# Side-chain preferences of a nanobody designed against a bacterial chemotaxis protein

A glutamate projecting from a helix of the target, a bacterial chemotaxis protein, met both the CDR1 and CDR2 loops of the starting nanobody. It lay between other acidic residues and a stretch of leucine and alanine.

Target sequence: MVTEHRNELNERIDKIEAAYEYMLAYAAQGIESSVGTTQGQEVTAFLHDIETALDGLAGVVTAVAEAKNAEVVDTYRSFIDALETDALKTLGAVRLVLAQGSISSLLIDNLNASIHLRALLTDLFVFDEALK

Starting nanobody: QVQLQESGGGLVQAGGSLKLSCTASGLTSRTVFMGWFRQIARKKREFVASISIKYDHTNYLDSVKGRFIISRDDAKNTLYLQMNSLKPEDTAVYYCAAIDRFSPSPSDEGSGYWGQGTQVTVSS

Co-folded model of the target and the binder:
Amino acid sequence: MVTEHRNELNERIDKIEAAYEYMLAYAAQGIESSVGTTQGQEVTAFLHDIETALDGLAGVVTAVAEAKNAEVVDTYRSFIDALETDALKTLGAVRLVLAQGSISSLLIDNLNASIHLRALLTDLFVFDEALK
Amino acid sequence: QVQLQESGGGLVQAGGSLKLSCTASGLTSRTVFMGWFRQIARKKREFVASISIKYDHTNYLDSVKGRFIISRDDAKNTLYLQMNSLKPEDTAVYYCAAIDRFSPSPSDEGSGYWGQGTQVTVSS
């Protein structure tokens, strides 16, 4: 049975995943300047979706773990701490990109290749599969 | 192993239409989008269109927007590119691509799965 915390986690994962898929397509398009383009507006909106999804994410993950089995939440604490660190690093990279006056395909390609974003995605997929 | 096979290329007059197909096998849950790229001799491959697998979000190169339509048939594991109002500058080898979740760059020939290409020639 899906809990309210599980629904919240799923929505955040979906936001991050959809944004990542769009950013892969953006990186492929060879865009040199995002200024005044529809693609630039869309990638910016997706980057803000990532920001929103990362806000308080470790707390949502903790709540899902507690709802599943409160007696073993201490076992998960080290993983949740690592996920929080990866989320903060990803947020920092996203904000660096958002601070630019123009977002090129090369800049997004570098963000997509960053260890921070990949670590966060892996954390979420491992956690989601583990606590089914 | 992901394998991609393009078909449907050929010779067509300017203003005409072609429909490209890309048959895929071995796609996994890690595949996040599929797309079409094109290459004119001795130039780098140029993005043409993409469609996300989970969210059906499409993207197009500006010069083809409104003329080309990307679509998928999940039951046949086939990607399509309907090309209308073709122009001589659309002449190229067209490649199908499938990109996994953790690929570092979808525009890099070495970072995804690619077909062998199909030639499209648009005569004036």
């Amino acid at each position: 049975m899906v809990t309210e915390h599980r629904n919240e986690l799923n929505e955040r994962i979906d936001k991050i995943e959809a944004a990542y898929e769009y950013m892969l397509a953006y990186a492929a398009q060879g865009i040199e300047s995002s200024v005044g383009t529809t693609q630039g507006q869309e990638v910016t909106a997706f980057l803000h979706d990532i920001e929103t999804a990362l806000d308080g994410l470790a707390g949502v993950v903790t709540a899902v773990a507690e709802a599943k089995n409160a007696e073993v939440v201490d076992t998960y604490r080290s993983f949740i701490d690592a996920l929080e660190t990866d989320a903060l690093k990803t947020l920092g990279a996203v904000r660096l990109v958002l601070a630019q006056g123009s977002i090129s395909s090369l800049l997004i390609d570098n963000l997509n290749a960053s260890i921070h974003l990949r670590a966060l995605l892996t954390d979420l997929f491992v956690f989601d599969e583990a606590l089914k | 192993q992901v394998q991609l096979q393009e078909s449907g290329g050929g010779l067509v007059q300017a203003g005409g239409s072609l429909k490209l197909s890309c048959t895929a096998s071995g796609l996994t849950s890690r595949t996040v989008f599929m797309g079409w790229f094109r290459q004119i001799a001795r130039k780098k491959r140029e993005f043409v269109a993409s469609i996300s697998i989970k969210y059906d979000h499409t993207n197009y190169l500006d010069s083809v927007k409104g003329r080309f339509i990307i679509s998928r048939d999940d039951a046949k594991n086939t990607l399509y590119l309907q090309m209308n109002s073709l122009k001589p500058e659309d002449t190229a080898v067209y490649y199908c691509a499938a990109i996994d979740r953790f690929s570092p760059s979808p525009s890099d020939e070495g970072s995804g799965y690619w077909g062998q290409g199909t030639q499209v020639t648009v005569s004036s």

Binding was never measured, and every structure and outcome described here was a computational prediction. Numbering runs sequentially along each chain, without an antibody scheme.

That glutamate, target Glu21, contacted binder Val32, Ser52 and Tyr55, while CDR3 reached target Tyr20, Arg118, Leu121 and Phe125. Each round introduced mutations into the best binder so far, termed the parent sequence.

## 1. Y55K and S103A

Binder Tyr55 had hydrogen-bonded to the backbone of target Asp14 and rested against Glu17, Ala18 and Glu21; binder Ser103 had only grazed the target. The predicted consequence of Y55K with S103A was weakened binding. Ala103 gained a backbone hydrogen bond to target Arg118, but Lys55 found no stable contact, suggesting that a complementary charge could not replace the ring's packing.

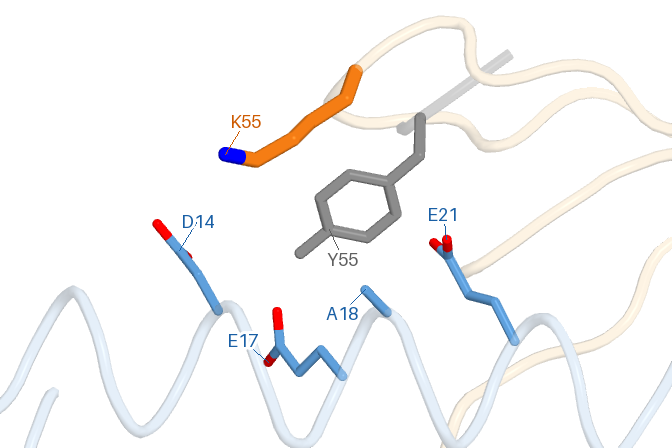
Y55K is shown with the old side chain gray, the new one orange, and target Asp14, Glu17, Ala18 and Glu21 blue. Throughout, dashed lines are the polar contacts of just the one model drawn; the description keeps to bonds found in a majority of the models.

## 2. F33Y and F102S

Binder Phe33 had lain against target Leu24 and Ala25, and binder Phe102 against target Arg118 and Leu121. Judged against the parent sequence, the F33Y/F102S variant's modelled hold was looser. No reliable complex emerged. Either a hydroxyl added to a nonpolar contact or the loss of the CDR3 ring could have been responsible.

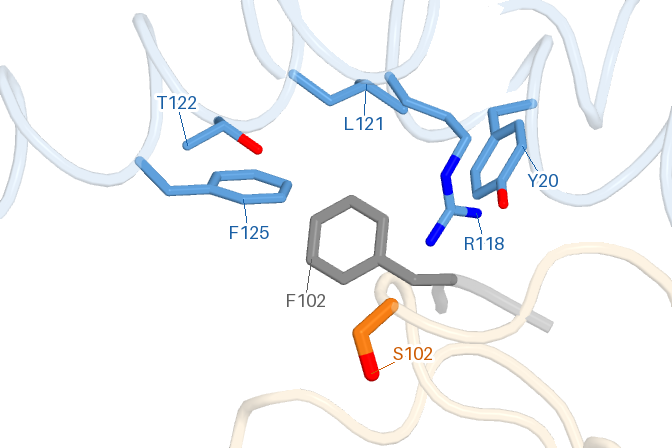
F102S is shown beside target Tyr20, Arg118, Leu121, Thr122 and Phe125.

## 3. V32N, K54Y and N59L

Binder Val32 had touched target Glu21, binder Lys54 had formed salt bridges with target Asp14 and Glu17, and binder Asn59 had skimmed the surface around target Tyr22. With V32N, K54Y and N59L in place, predicted binding was far weaker. The nanobody could not be placed with confidence; lost charge pairing was one plausible cause.

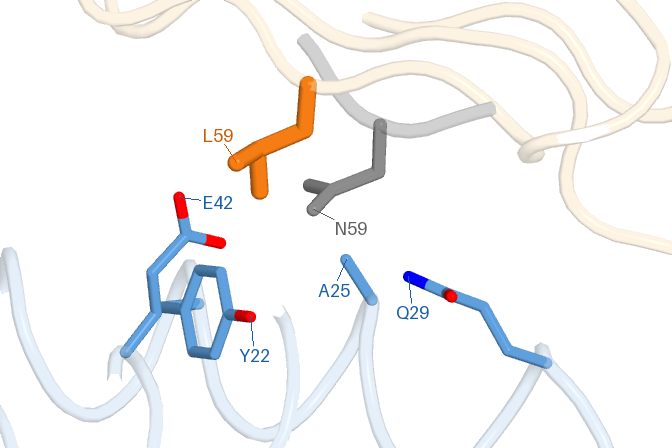
N59L is shown with target Tyr22, Ala25, Gln29 and Glu42.

## 4. D100L and S105N

In the binder's CDR3, Asp100 had lacked a steady partner and Ser105 had brushed target Asp109. The D100L/S105N variant performed better in the prediction and became the parent sequence. Asn105 made a backbone hydrogen bond to target Asp109, and Leu100 grazed target Leu24. Binder Val32 also reached that leucine, while binder Arg101 lost its salt bridge to target Glu17. Better seating of the loops may explain the gain, though neither mutation was tested alone.

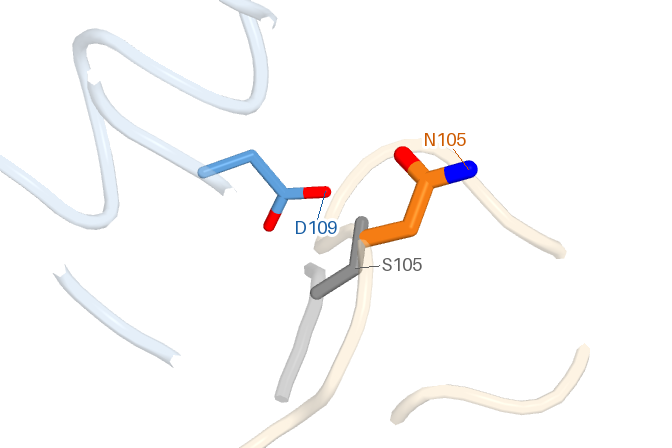
S105N is shown next to target Asp109.

## 5. R101Q and P106I

Binder Arg101 had leaned on target Tyr20 and Phe125, and binder Pro106 had covered target Leu24, Ala27 and Ala28. For the R101Q/P106I variant, the computed strength of binding shrank. Gln101 lost target Tyr20 and Ile106 lost target Ala27. New hydrogen bonds from the loop to target Asp109 and Asn110 apparently did not repay the lost packing.

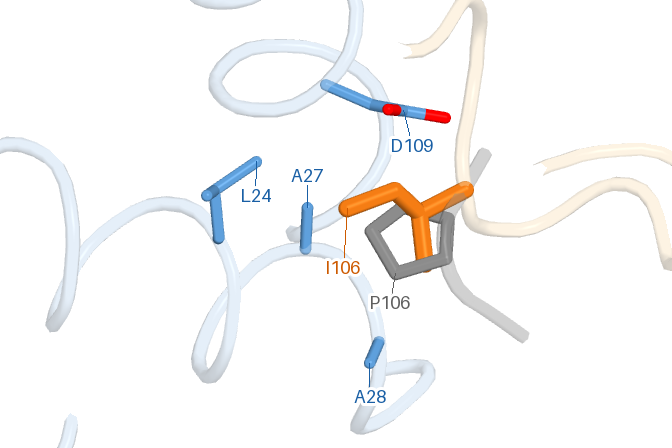
P106I is shown with target Leu24, Ala27, Ala28 and Asp109.

## 6. V32T and Y55V

Binder Val32 had contacted target Glu21 and Leu24, while binder Tyr55 had lain along the helix, hydrogen-bonding to target Asp14 and Glu17. Under V32T and Y55V, predicted binding worsened sharply. Thr32 kept only target Glu21, and Val55 only target Ala18. Valine was probably too short to span the surface the ring had covered, although threonine's polarity may have contributed.

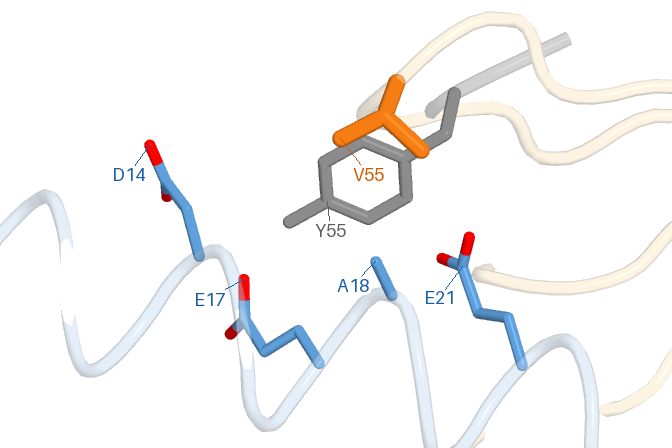
Y55V is shown against target Asp14, Glu17, Ala18 and Glu21.

## 7. V32R and S103K

Binder Val32 had sat against target Glu21 and Leu24, and binder Ser103 had lightly touched target Tyr20 and Leu24. The modelled consequence of V32R with S103K was greatly weakened binding. No dependable arrangement of the chains was found. Despite the acidic surroundings, these positions may have lacked room for long cationic side chains.

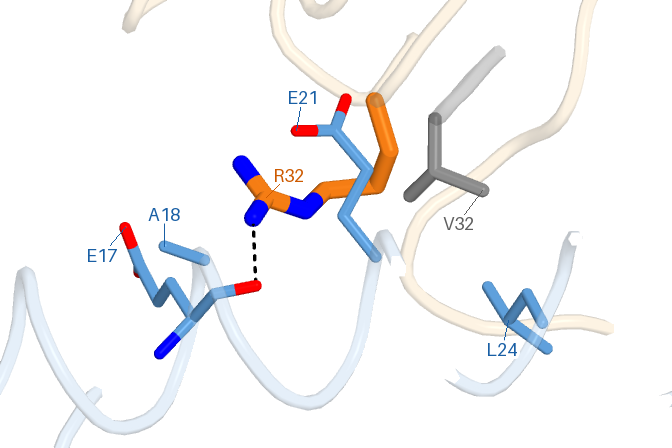
V32R is shown with target Glu17, Ala18, Glu21 and Leu24.

## 8. D56G, H57Y and L100E

Binder Asp56 had made no lasting contact, binder His57 had met target Tyr22, and binder Leu100 had grazed target Leu24. The D56G/H57Y/L100E variant's predicted hold was neither firmer nor looser than that of the parent sequence, which was retained. Tyr57 lay against target Phe46, while Gly56 and Glu100 had no steady partners. Binder Asn105 lost its bond to target Asp109, suggesting that this bond was dispensable.

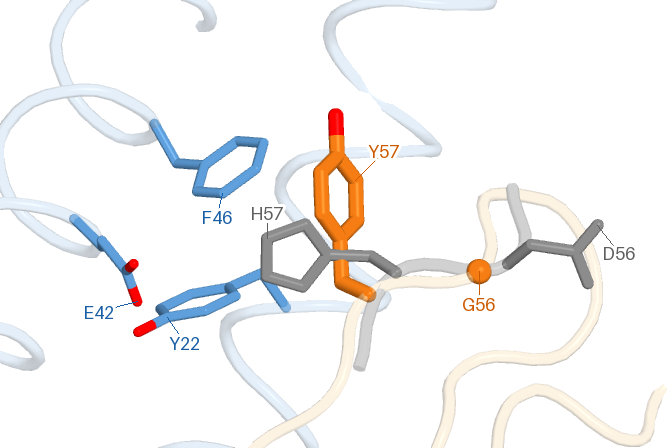
H57Y and D56G are shown with target Tyr22, Glu42 and Phe46.

## 9. L100A and S107R

Binder Leu100 had only skimmed target Leu24, and binder Ser107 had rested on target Ala28. With L100A and S107R in place, expected binding was about the same, and the parent sequence stood. Ala100 made no stable contact, whereas Arg107 reached target Ala28 and Gly30. Both positions seemed tolerant of changes in size.

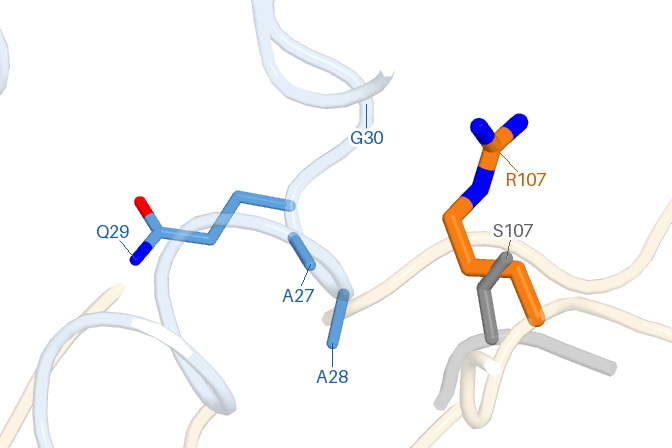
S107R is shown beside target Ala27, Ala28, Gln29 and Gly30.

## 10. K54R, N105T and P106A

Binder Lys54 had paired with target Asp14 and Glu17, binder Asn105 had bonded to target Asp109, and binder Pro106 had covered target Leu24, Ala27 and Ala28. The K54R/N105T/P106A variant performed far worse than the parent sequence in the prediction. On the target, Arg54 kept only Glu17, Thr105 scarcely reached Asp109, and Ala106 retained only Ala28. Losses in both loops probably added up.

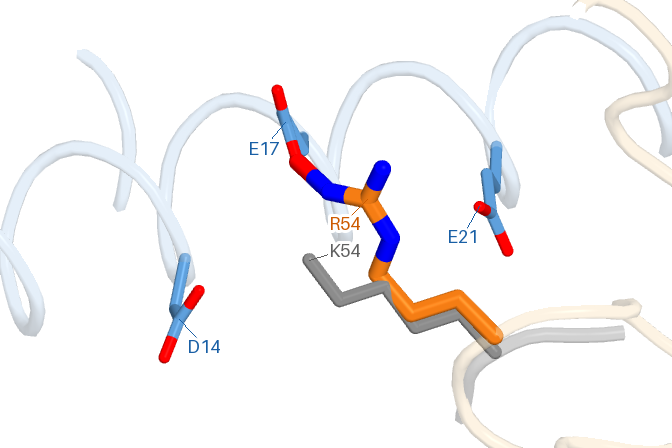
K54R is shown with target Asp14, Glu17 and Glu21.

## 11. S103T and P106L

Binder Ser103 had brushed target Tyr20 and Leu24, while binder Pro106 had fitted against target Leu24, Ala27 and Ala28. For the S103T/P106L variant, predicted binding strength fell. Thr103 and Leu106 made backbone hydrogen bonds to target Arg118 and Asp109 respectively, but Leu106 lost both alanines. Proline's compact, rigid ring probably suited this shallow surface better.

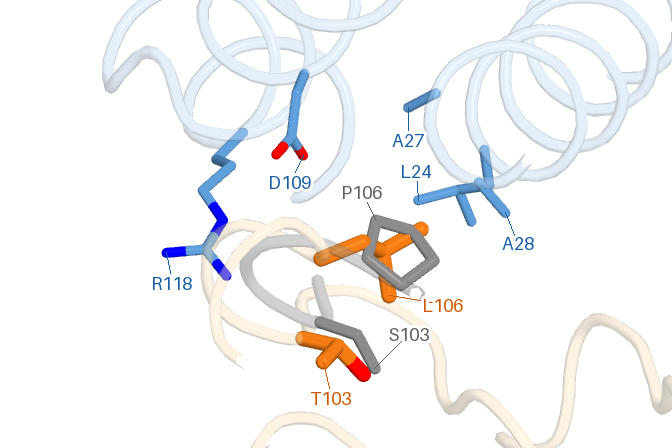
P106L and S103T are shown with target Leu24, Ala27, Ala28, Asp109 and Arg118.

## 12. F33Y, L100A and F102I

Binder Phe33 had covered target Leu24 and Ala25, with binder Leu100 at the margin. Binder Phe102 had pressed against target Tyr20, Arg118 and Leu121. Following F33Y, L100A and F102I, modelled binding worsened greatly, and no trustworthy complex was obtained. Because L100A had been tolerated in round 9, the altered phenylalanines were the likelier cause.

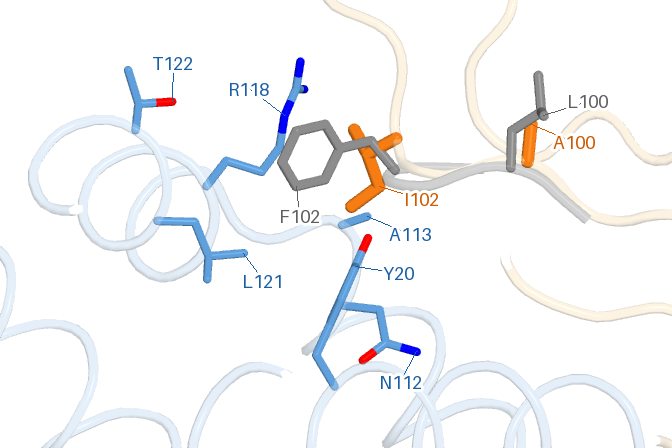
F102I and L100A are shown with target residues including Tyr20, Arg118 and Leu121.

## 13. D56I and S107A

Binder Asp56 had lacked a stable partner, and binder Ser107 had touched target Ala28. The predicted consequence of D56I with S107A was strengthened binding, and both mutations entered the parent sequence. Ile56 remained unengaged and Ala107 kept the same partner, so their own contacts did not explain the gain. CDR2 may have resettled: binder Lys54 and Tyr55 gained backbone hydrogen bonds to target Glu21, although the salt bridge to target Asp14 disappeared.

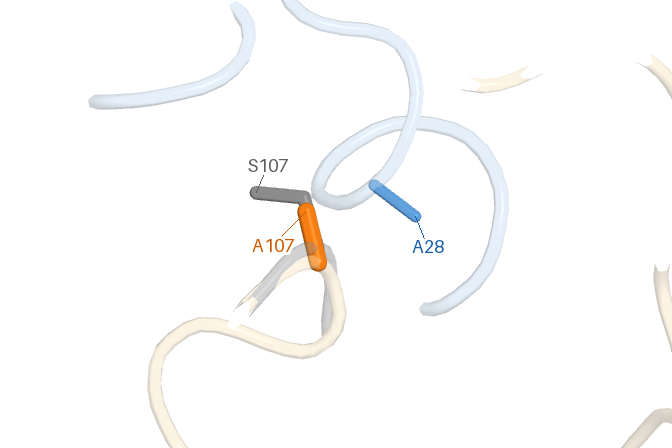
S107A is shown against target Ala28.

## 14. S52T, T58I and N105G

Binder Ser52 and Asn105 had hydrogen-bonded to target Glu21 and Asp109 respectively; binder Thr58 had made no steady contact. Judged against the parent sequence, the S52T/T58I/N105G variant's computed hold was looser. Thr52 preserved its bond and Ile58 stayed free, but Gly105 disengaged and binder Pro106 lost target Leu24 and Ala27. Glycine's flexibility may have unsettled the loop.

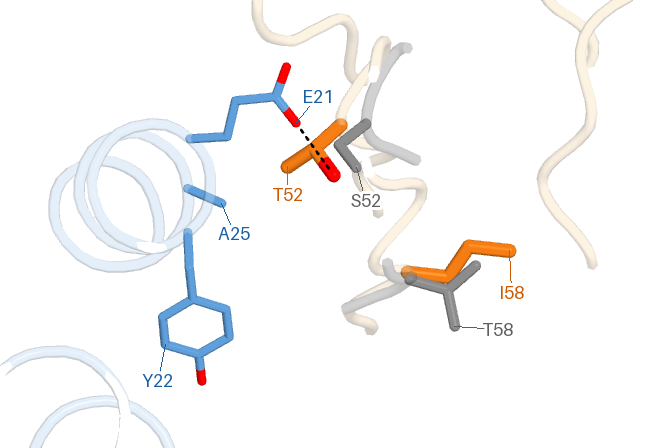
S52T and T58I are shown with target Glu21, Tyr22 and Ala25.

## 15. F33N and F102L

Binder Phe33 had rested on target Leu24 and Ala25, and binder Phe102 among target Tyr20, Arg118, Leu121 and Thr122. With F33N and F102L in place, predicted binding was far weaker. Asn33 traded its packing for a hydrogen bond to the backbone of target Glu21, while Leu102 lay against target Arg118, Leu121 and Phe125. Lost aromatic surface was the likely cost, perhaps compounded by binder Asp108 approaching the like-charged target Asp109.

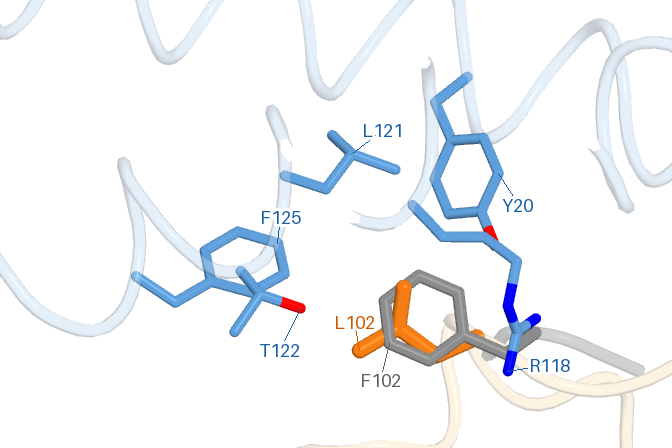
F102L is shown among target Tyr20, Arg118, Leu121, Thr122 and Phe125.

## 16. I53L and N105G

Binder Ile53 had grazed target Glu21, and binder Asn105 had made a backbone bond to target Asp109. The I53L/N105G variant was predicted to perform worse than the parent sequence. Leu53 remained marginal, Gly105 disengaged, and binder Ile99 and Pro106 lost target Leu24, the proline also losing target Ala27. The resemblance to round 14 implicated the glycine without isolating it.

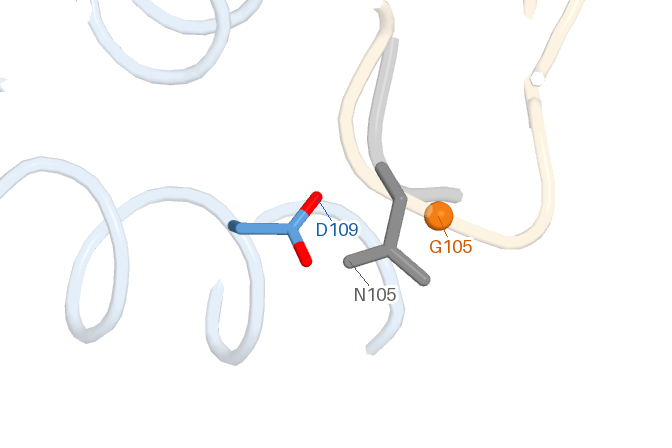
N105G is shown next to target Asp109.

## 17. S52T, Y55F and S103T

Binder Ser52 had hydrogen-bonded to target Glu21, and binder Tyr55 to target Asp14 and Glu17; binder Ser103 had made only glancing contacts. With S52T, Y55F and S103T, predicted binding improved, and all three were kept. Phe55 lost the hydroxyl's bonds but still lay against target Asp14, Glu17 and Ala18, suggesting that the ring mattered more. Thr52 held target Glu21, Thr103 stayed peripheral, and binder Asn59 gained packing and a hydrogen bond with target Tyr22. No single mutation could be credited.

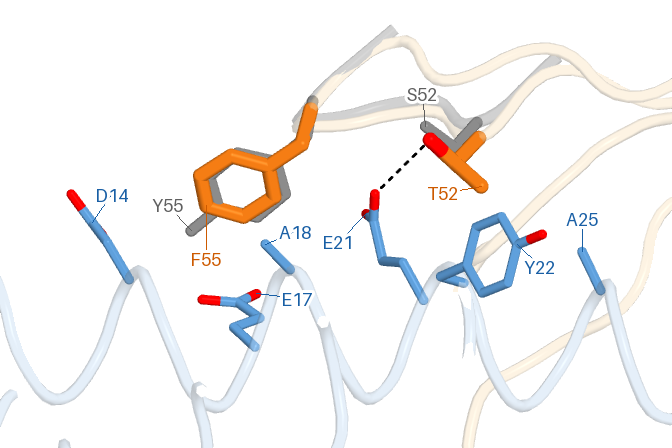
Y55F and S52T are shown with target residues including Asp14, Glu17, Ala18 and Glu21.

## The resulting design and the target's preferences

Best design overall: QVQLQESGGGLVQAGGSLKLSCTASGLTSRTVFMGWFRQIARKKREFVASITIKFIHTNYLDSVKGRFIISRDDAKNTLYLQMNSLKPEDTAVYYCAAILRFTPNPADEGSGYWGQGTQVTVSS

This nanobody carried S52T, Y55F, D56I, D100L, S103T, S105N and S107A. It was predicted to bind far better than the starting design, with a confidently modelled interface.

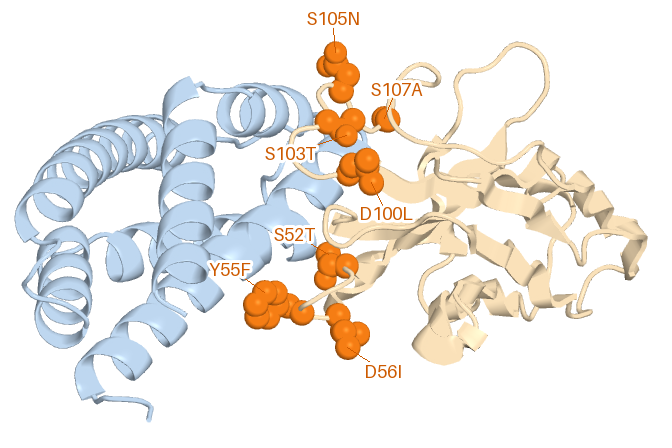
The final complex is shown with the target pale blue, the binder pale orange, and side chains differing from the start as orange spheres.

Because mutations always came in groups, preferences at single positions remained inferences. Along the target's acidic stretch, the predictions favored an aromatic ring at binder position 55, a small hydroxyl side chain at 52 to bond with target Glu21, and lysine at 54 to pair with target Glu17. Over target Leu24 to Ala28, they favored close nonpolar packing from binder Val32, Phe33 and Pro106, supported by asparagine at 105. Binder Phe102 suited the patch around target Arg118 and Leu121. The framework contacts of binder Phe47 and Asp62 went untested, while binder positions 56, 100 and 107 accepted varied chemistry.

The predictions disfavored variants that put polar or charged residues at binder positions 32 or 33, removed the rings at 55 or 102, replaced Pro106, or placed glycine at 105. Above all, they favored preserving snug packing against the helices over exchanging it for extra hydrogen bonds or charge.